# Tuning a nanobody against a PaaI family thioesterase

The target is a PaaI family thioesterase from Streptomyces. The nanobody's modelled site is a surface of β-strands and neighbouring loops, with a mix of hydrophobic and polar side chains.

Target sequence: MLPTQRHPLDDLLGIRYEEVSAGRVLASLLLSPRIHGATGTVHGGVLAALTESAASAGGTLNTGEGEAAVCADTQIHHVRPAVSGTLHVCAVPVHRGFTQQLWSAEVFDDRNRLVSCATVQLLHVARDRAAAPAH

Starting nanobody: EVQLVESGGGVVQPGGSLRLSCAASGFTLGFRNIYWYRQAAGIERELIAAILPAVQLIYVDSVKGRFTISRDNSENTMYLQMNSLRAEDTGLYYCATPGITKDGRPGLYWGQGTLVTVSS

Predicted structure:
Amino acid sequence: MLPTQRHPLDDLLGIRYEEVSAGRVLASLLLSPRIHGATGTVHGGVLAALTESAASAGGTLNTGEGEAAVCADTQIHHVRPAVSGTLHVCAVPVHRGFTQQLWSAEVFDDRNRLVSCATVQLLHVARDRAAAPAH
Amino acid sequence: EVQLVESGGGVVQPGGSLRLSCAASGFTLGFRNIYWYRQAAGIERELIAAILPAVQLIYVDSVKGRFTISRDNSENTMYLQMNSLRAEDTGLYYCATPGITKDGRPGLYWGQGTLVTVSS
Repeated sequence: MLPTQRHPLDDLLGIRYEEVSAGRVLASLLLSPRIHGATGTVHGGVLAALTESAASAGGTLNTGEGEAAVCADTQIHHVRPAVSGTLHVCAVPVHRGFTQQLWSAEVFDDRNRLVSCATVQLLHVARDRAAAPAH
Repeated sequence: EVQLVESGGGVVQPGGSLRLSCAASGFTLGFRNIYWYRQAAGIERELIAAILPAVQLIYVDSVKGRFTISRDNSENTMYLQMNSLRAEDTGLYYCATPGITKDGRPGLYWGQGTLVTVSS
């Protein structure tokens, strides 16, 4: 996934990464009607995916060798609807622990207005379990 | 124009206290996150405290119980009260907020920093 290529859902949604580091993730999403919800604005689930993907990308860079950071919980607040243009996310870690992390991600439109804000809890897992858990 | 200005740094003895301020202009603090970072000599900046959505307050372990982050929305200013200061708290203290920076890309706005020196 992150060590070799991007998450397929990121590609499907059109999420583009501008910076991925252990201390910050910057990404963007070009809006189009294919990701609108019933109200004609961007679907709230797309914003949740954007913030989770950004947090997981950065969070995995804070794990030990052979581990990944996977999302266990996301709390997201949608503050402003968005229809067109580009959304921008800035995600930063607010707690980096031995087994878990807490990330904050805020989404802005092209006019620097807050669209959504999220808190994402990540858990550290072994990569073989993260990629293909066995019974 | 988004601008953050830190103040309140200075020299203090171990065990002492300081109150840092971060005045924001060009946006309303409201729901927007504000972060405090600390940078010791030769080390990358580290997040030490944050105000997150829904009034969540976050502290790293090294400052928990000694530092208190707060906000005054009527003055569009946030504060960091630092108590029981230790030599290892010496460094530049920055406030930051995310947004769209001057080049039109997502990023963090930073203040210029305020120096805190803890020495006897």

All structures and outcomes here are computed, and none has been confirmed by experiment. Each mutant is built on, and compared with, the best design so far, called the reference. Mutations are always in the nanobody, and numbering runs sequentially along each chain, not by an antibody scheme.

## Arg32Lys and Pro106Asn

Arg32 in CDR1 rests against target Phe108 and hydrogen-bonds to the backbone of target Asn112, while Pro106 in CDR3 meets target Glu18, Leu26 and His88. Can lysine and asparagine stand in?

The result is a large predicted loss, with no reliable binding mode. Arginine's hydrogen-bonding geometry or proline's rigidity may matter.

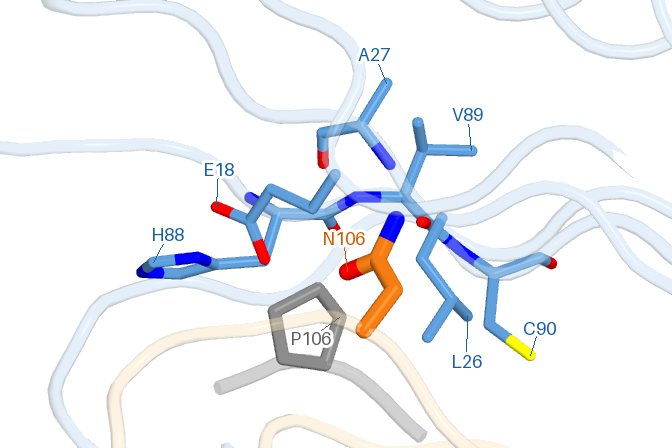
Pro106Asn laid onto the reference pose, with the old side chain gray, the new one orange, and target residues including Glu18, Leu26 and His88 blue. The close-ups each come from a single predicted structure, whose polar contacts are dashed; some don't hold up in repeat predictions, and the text doesn't count them.

## Phe31Ser and Arg32Leu

What if CDR1's Phe31, which only grazes target Glu106 and Leu114, becomes serine, while leucine replaces Arg32 beside target Phe108 and Asn112?

This pair is predicted to impair binding severely, leaving the nanobody's placement uncertain. Leucine cannot make arginine's side-chain hydrogen bond, though removing Phe31 could also unsettle the loop.

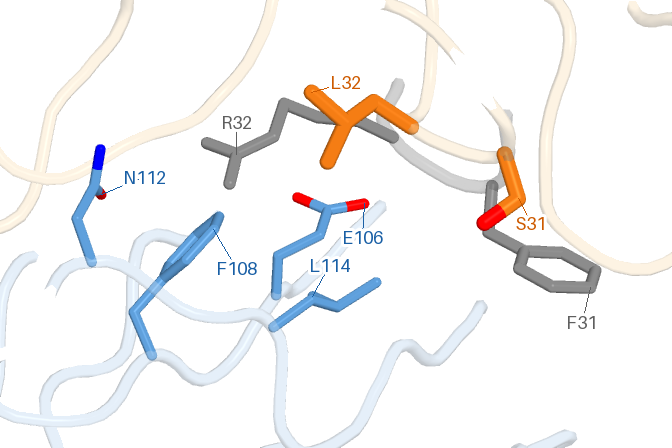
Phe31Ser and Arg32Leu near target Glu106, Phe108, Asn112 and Leu114.

## Leu52Phe and Pro53Ser

In CDR2, Leu52 lies against target Val94 and Thr119, and Pro53 against target Cys117. How do an aromatic ring and a small polar residue fare here?

They bring a large predicted loss and no dependable structure. Phenylalanine may crowd the surface, or serine may cover it too poorly.

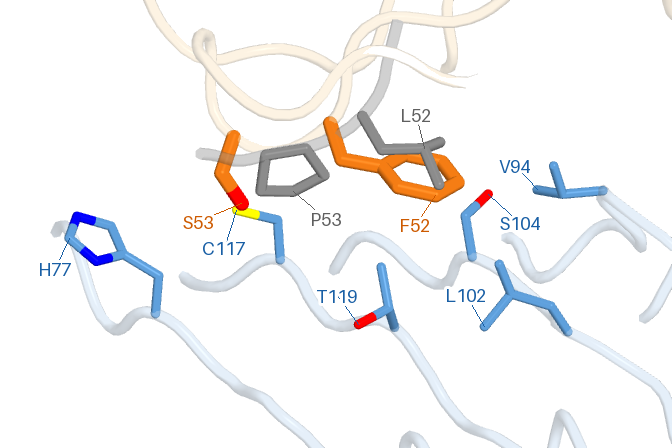
Leu52Phe and Pro53Ser near target Val94, Cys117 and Thr119.

## Ile58Val and Pro98Phe

CDR2's Ile58 touches target Val94, and CDR3's Pro98 sits among target Cys90, Glu106 and Phe108. What happens when the first shrinks and the second grows?

Predicted binding falls sharply, and the complex is poorly defined. Phenylalanine may not fit the proline's space, but the shorter valine could contribute.

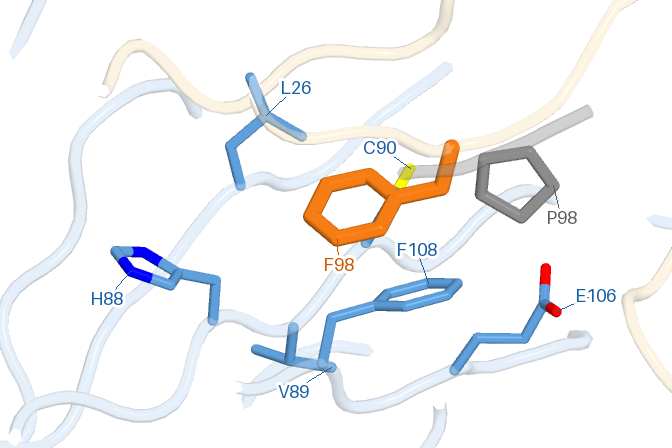
Pro98Phe among target Cys90, Glu106 and Phe108.

## Ile100Leu

Ile100 in CDR3 contacts target His88, Phe108 and Asn112, and its backbone hydrogen-bonds to that asparagine. Does moving its side-chain branch matter?

Predicted binding is essentially unchanged, so the starting design remains the reference. Leucine keeps those interactions and also reaches target Asp110, suggesting that either hydrophobic shape fits.

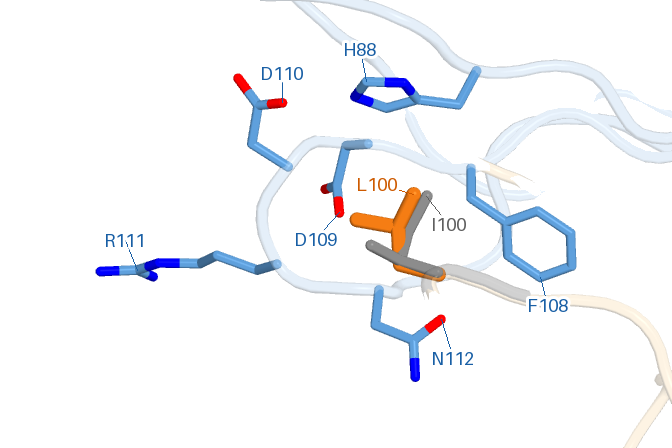
Ile100Leu beside target His88, Phe108, Asp110 and Asn112.

## Gly107Met

Gly107 in CDR3 skims target Arg24, Leu26 and Cys90. What does a long, flexible methionine do there?

It is predicted to impair binding, and no clear pose emerges. The position may lack room for so long a side chain.

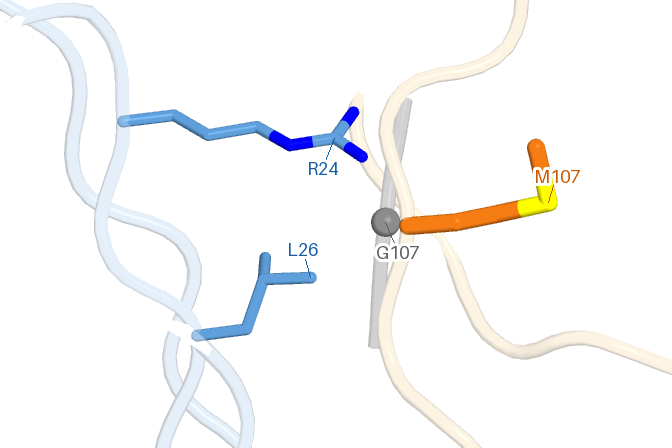
Gly107Met near target Arg24 and Leu26.

## Ile100Ser

Can serine take over from Ile100 against target His88, Phe108 and Asn112?

The swap gives a predicted loss. The resulting geometry is uncertain, but a small hydroxyl group probably covers the two target rings less well than a branched hydrocarbon.

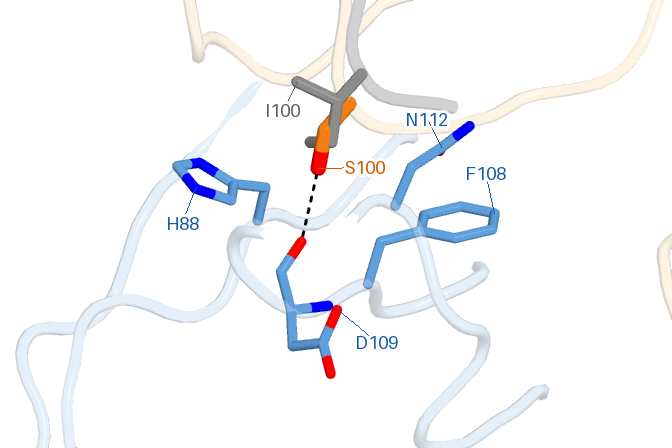
Ile100Ser beside target His88, Phe108 and Asn112.

## Ile100Tyr and Gly104Arg

Ile100 leans on target His88, Phe108 and Asn112, while the nanobody's Gly104 just brushes that histidine. What follows from enlarging both CDR3 residues?

A large predicted loss follows, without a trustworthy pose. Tyrosine could be too bulky, or the loop may need glycine's flexibility.

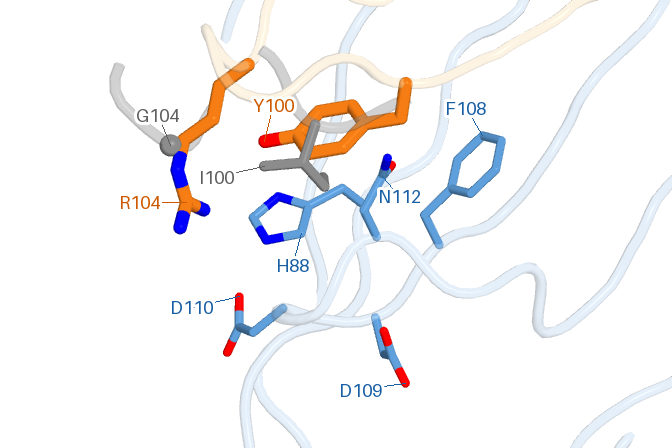
Ile100Tyr and Gly104Arg near target His88, Phe108 and Asn112.

## Asn33Ala and Pro98Glu

Asn33 in CDR1 hydrogen-bonds to target Ser104 and Glu106, and Pro98 adjoins target Cys90, Glu106 and Phe108. Do alanine and glutamate suit these spots?

Together they are predicted to impair binding greatly, and the arrangement is unresolved. Possible causes are alanine's lack of a polar group and the new charge near target Glu106.

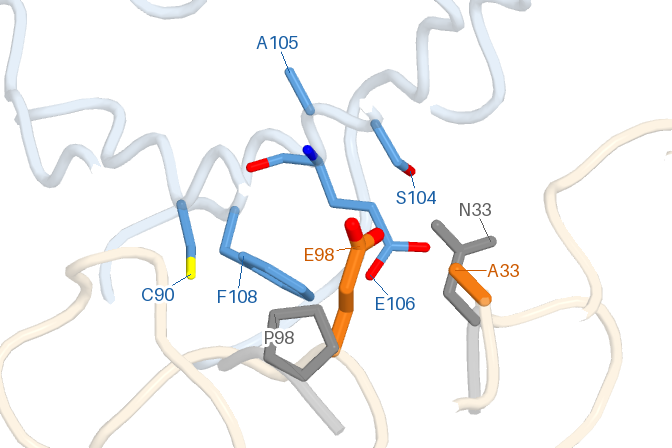
Asn33Ala and Pro98Glu laid onto the reference pose, near target Cys90, Ser104, Glu106 and Phe108.

## Asn33Glu

What if the only change is a glutamate in place of Asn33, the partner of target Ser104 and Glu106?

The predicted loss is large, with no reliable placement. Glutamate may be too long for this polar site, pushing its charge against target Glu106.

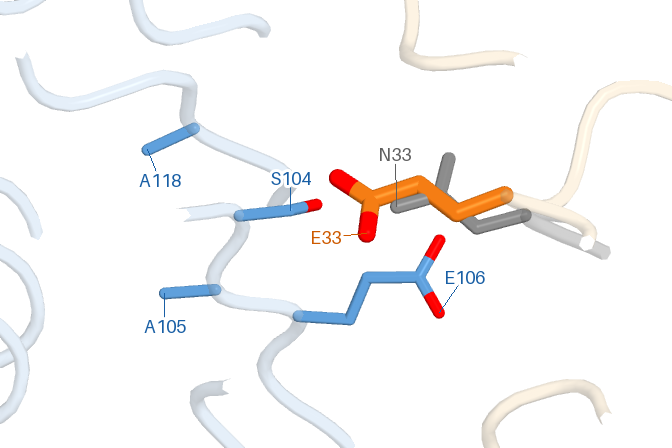
Asn33Glu laid onto the reference pose, beside target Ser104 and Glu106.

## Pro98Asn and Ile100Tyr

Pro98 and Ile100 both press on target Phe108, with target Cys90 beside the first and His88 beside the second. Can an amide and a phenol do their work?

This mutant shows a steep predicted loss and no settled pose. Either change might disrupt the nonpolar fit around that phenylalanine.

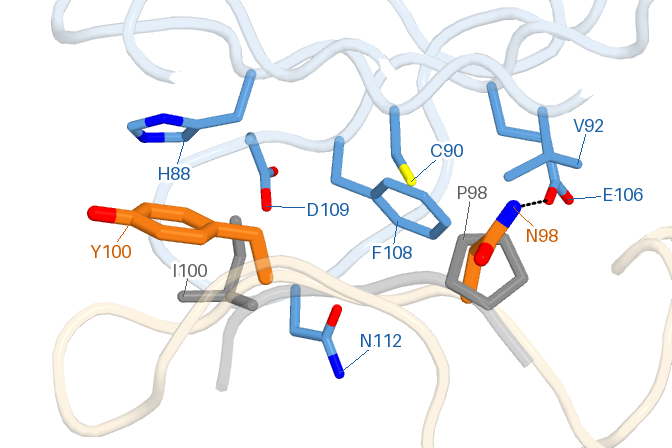
Pro98Asn and Ile100Tyr near target His88, Cys90 and Phe108.

## Asn33Asp

Aspartate matches Asn33 in size but carries a negative charge. How does it fare with the same partners, target Ser104 and Glu106?

It is predicted to improve binding and becomes the reference. Asp33 keeps the hydrogen bond to target Ser104 and its backbone bond to target Glu106. Yet its side chain no longer bonds to that glutamate, the two like charges sit close, and the nanobody's Tyr35 loses its bond to target Ser104. These contacts do not explain the gain, though the contrast with Asn33Glu suggests that length matters more than charge.

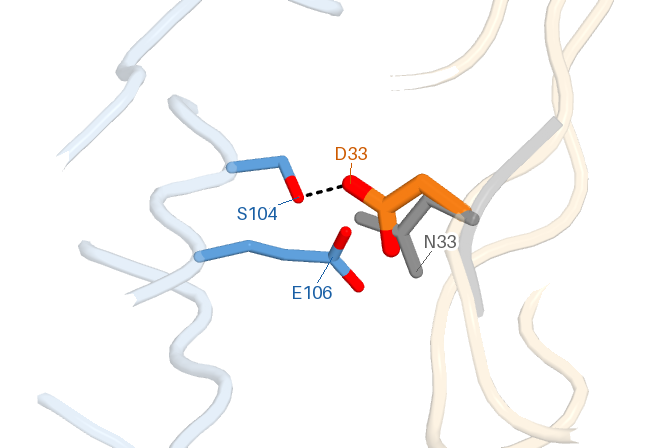
Asn33Asp beside target Ser104 and Glu106.

## Asp33Ser and Ile100Leu

Asp33 now bonds to target Ser104 close to the charge of target Glu106, and Ile100 still meets target His88, Phe108 and Asn112. What do serine and leucine bring?

They bring a predicted gain, and both are carried forward. Ser33 hydrogen-bonds to target Ser104 and Glu106, Leu100 adds contact with target Asp110, and the nanobody's Tyr35 regains its bond. Since Ile100Leu alone was neutral earlier, serine is the likelier cause, perhaps because a hydrogen-bond donor replaces a repelling charge.

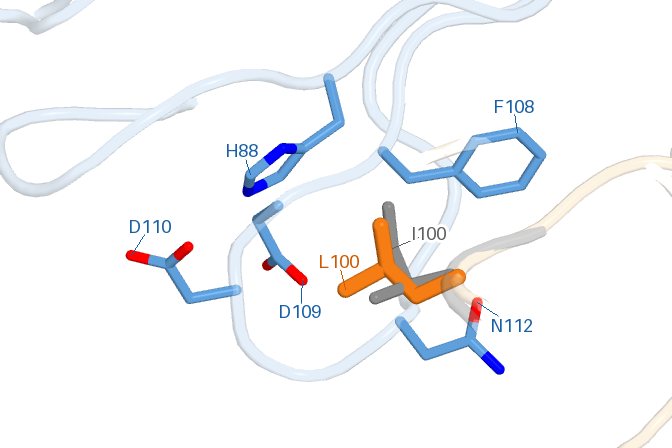
Ile100Leu with target His88, Phe108, Asp110 and Asn112.

## Phe27Asn and Leu52Ser

CDR1's Phe27 has only glancing contact with target Asn112, while Leu52 covers target Val94. Can both become polar?

The pair is predicted to impair binding markedly. Neither new residue holds a steady target contact, although the nanobody's Ala54 now meets target His77 and its Gln56 bonds to target Thr119. Lost hydrophobic cover or a less stable CDR1 may outweigh those additions.

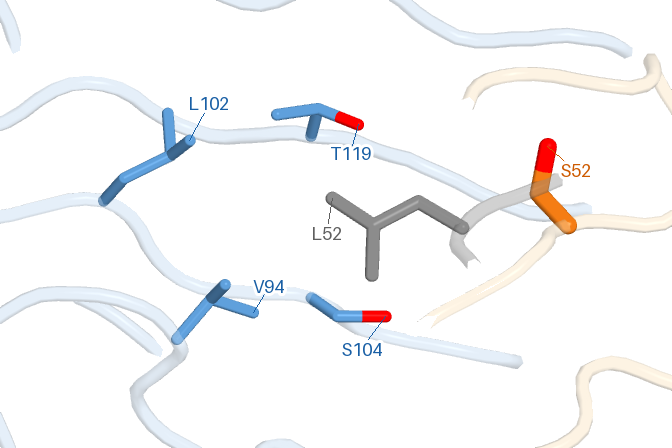
Leu52Ser near target Val94, Leu102, Ser104 and Thr119.

## Arg32Gln and Pro53Met

Arg32 engages target Phe108 and Asn112, whereas Pro53 rests on target Cys117 alone. What comes of glutamine and methionine?

The outcome is a large predicted loss. Met53 spreads across target Gln75, His77, Cys117, Ala118 and Thr119, but Gln32 hardly reaches the target and lacks arginine's hydrogen bond. The nanobody's Ser33 also loses its bond to target Ser104. Weaker CDR1 contacts may outweigh broader CDR2 packing, though neither mutation is tested alone.

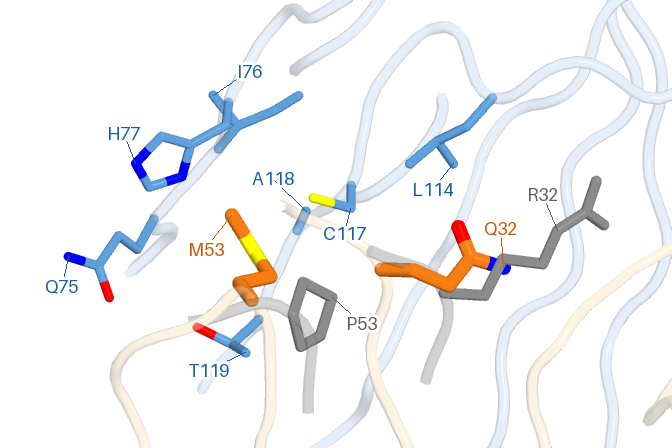
Arg32Gln and Pro53Met with target Gln75, His77, Leu114, Cys117 and Thr119.

## Pro53Leu and Gly107Ala

What if leucine replaces Pro53 against target Cys117, and Gly107, at the fringe of target Arg24, Leu26 and Cys90, gains a methyl group?

This mutant is predicted to improve binding and takes over as the reference. Leu53 reaches target Gln75, His77, Cys117, Ala118 and Thr119, and its neighbour Leu52 regains contact with target Thr119. Ala107 makes only faint contacts. Broader packing is a plausible explanation, but alanine could also help by stiffening CDR3.

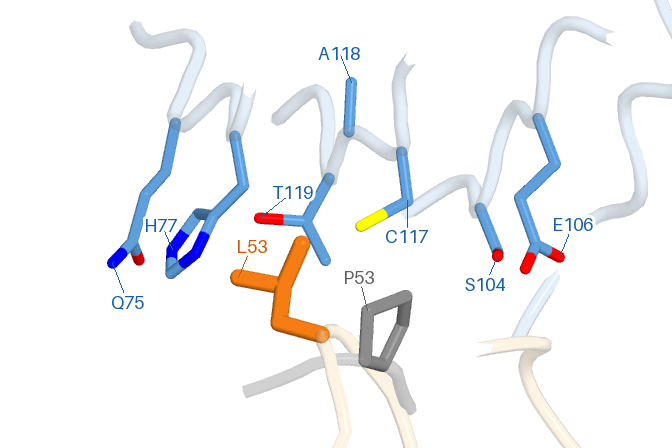
Pro53Leu against target Gln75, His77, Cys117, Ala118 and Thr119.

## Leu100Ala and Leu108Val

In CDR3, Leu100 touches target His88, Phe108, Asp110 and Asn112, and Leu108 touches target Cys90. How does trimming both play out?

It yields a predicted loss. Ala100 retains only its packing with target His88 and backbone bond to target Asn112, and Val108 scarcely meets the surface. The nanobody's Tyr109 also loses a hydrogen bond to target Asn112. The shorter side chains probably leave gaps.

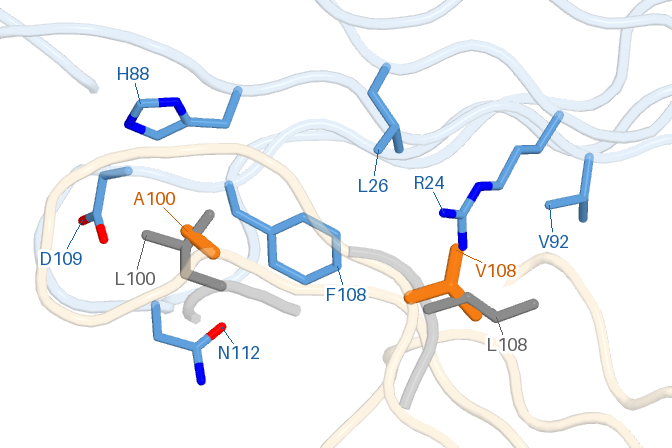
Leu100Ala and Leu108Val near target Leu26, His88, Val92, Phe108 and Asn112.

## Tyr35Phe and Leu53Ile

CDR1's Tyr35 lies against target Val92 and Ser104, hydrogen-bonding to the serine, while Leu53 spans the patch around target His77 and Cys117. What is the effect of removing a hydroxyl and shifting a branch?

The predicted loss is large, and the reference stands. Phe35 keeps its packing and adds target Val94 but cannot make the hydrogen bond, while Ile53 misses target His77. In CDR3, Leu100 loses target Phe108 and Tyr109 its bond to target Asn112. Either mutation might subtly shift how the nanobody sits.

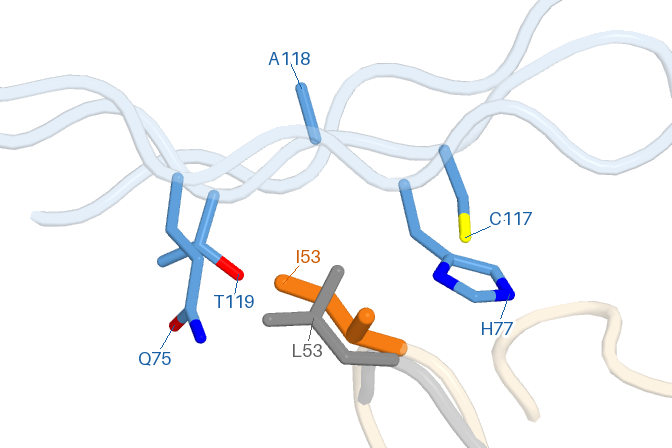
Leu53Ile beside target Gln75, His77, Cys117, Ala118 and Thr119.

## Asn33Ser, Pro53Leu, Ile100Leu and Gly107Ala together

The best design in the series carries these four mutations. It shows a large predicted gain over the start, and its interface is modelled with confidence.

Final nanobody: EVQLVESGGGVVQPGGSLRLSCAASGFTLGFRSIYWYRQAAGIERELIAAILLAVQLIYVDSVKGRFTISRDNSENTMYLQMNSLRAEDTGLYYCATPGLTKDGRPALYWGQGTLVTVSS

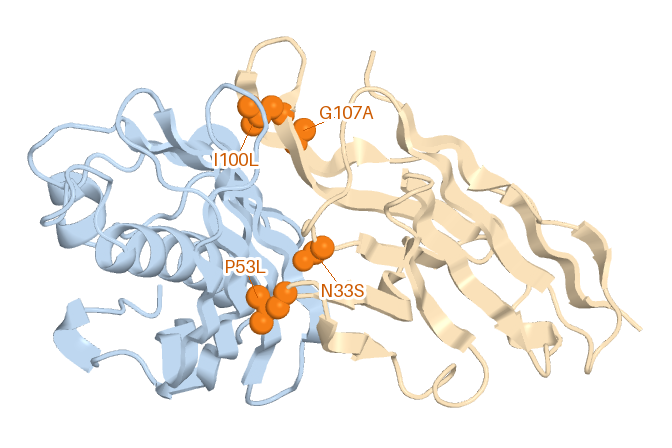
The final complex, with the target pale blue, the nanobody pale orange, and side chains that differ from the start as orange spheres.

## What this target wants from a binder

The predictions favor a short polar side chain at nanobody position 33, facing target Ser104 and Glu106. Serine, which bonds to both, appears best, while the longer glutamate is one to avoid. They also favor keeping Tyr35 for its bond to target Ser104, and Arg32 against target Phe108 and Asn112, although both were changed only in pairs.

Around this polar centre, the favored contacts are aliphatic. In CDR2, Leu52 and Ile58 join framework Leu47 over target Val94, and Leu53 covers the patch around target His77 and Cys117. In CDR3, Pro98 and Leu108 meet target Cys90, Pro106 lies against target Leu26, and position 100 takes leucine or isoleucine against target His88 and Phe108.

The predictions disfavor serine at nanobody position 100 and methionine at 107, where glycine or alanine fits. Less certainly, since the evidence comes from paired mutations, they argue against aromatic rings at 52, 98 or 100, and against trading the CDR3 prolines for polar residues.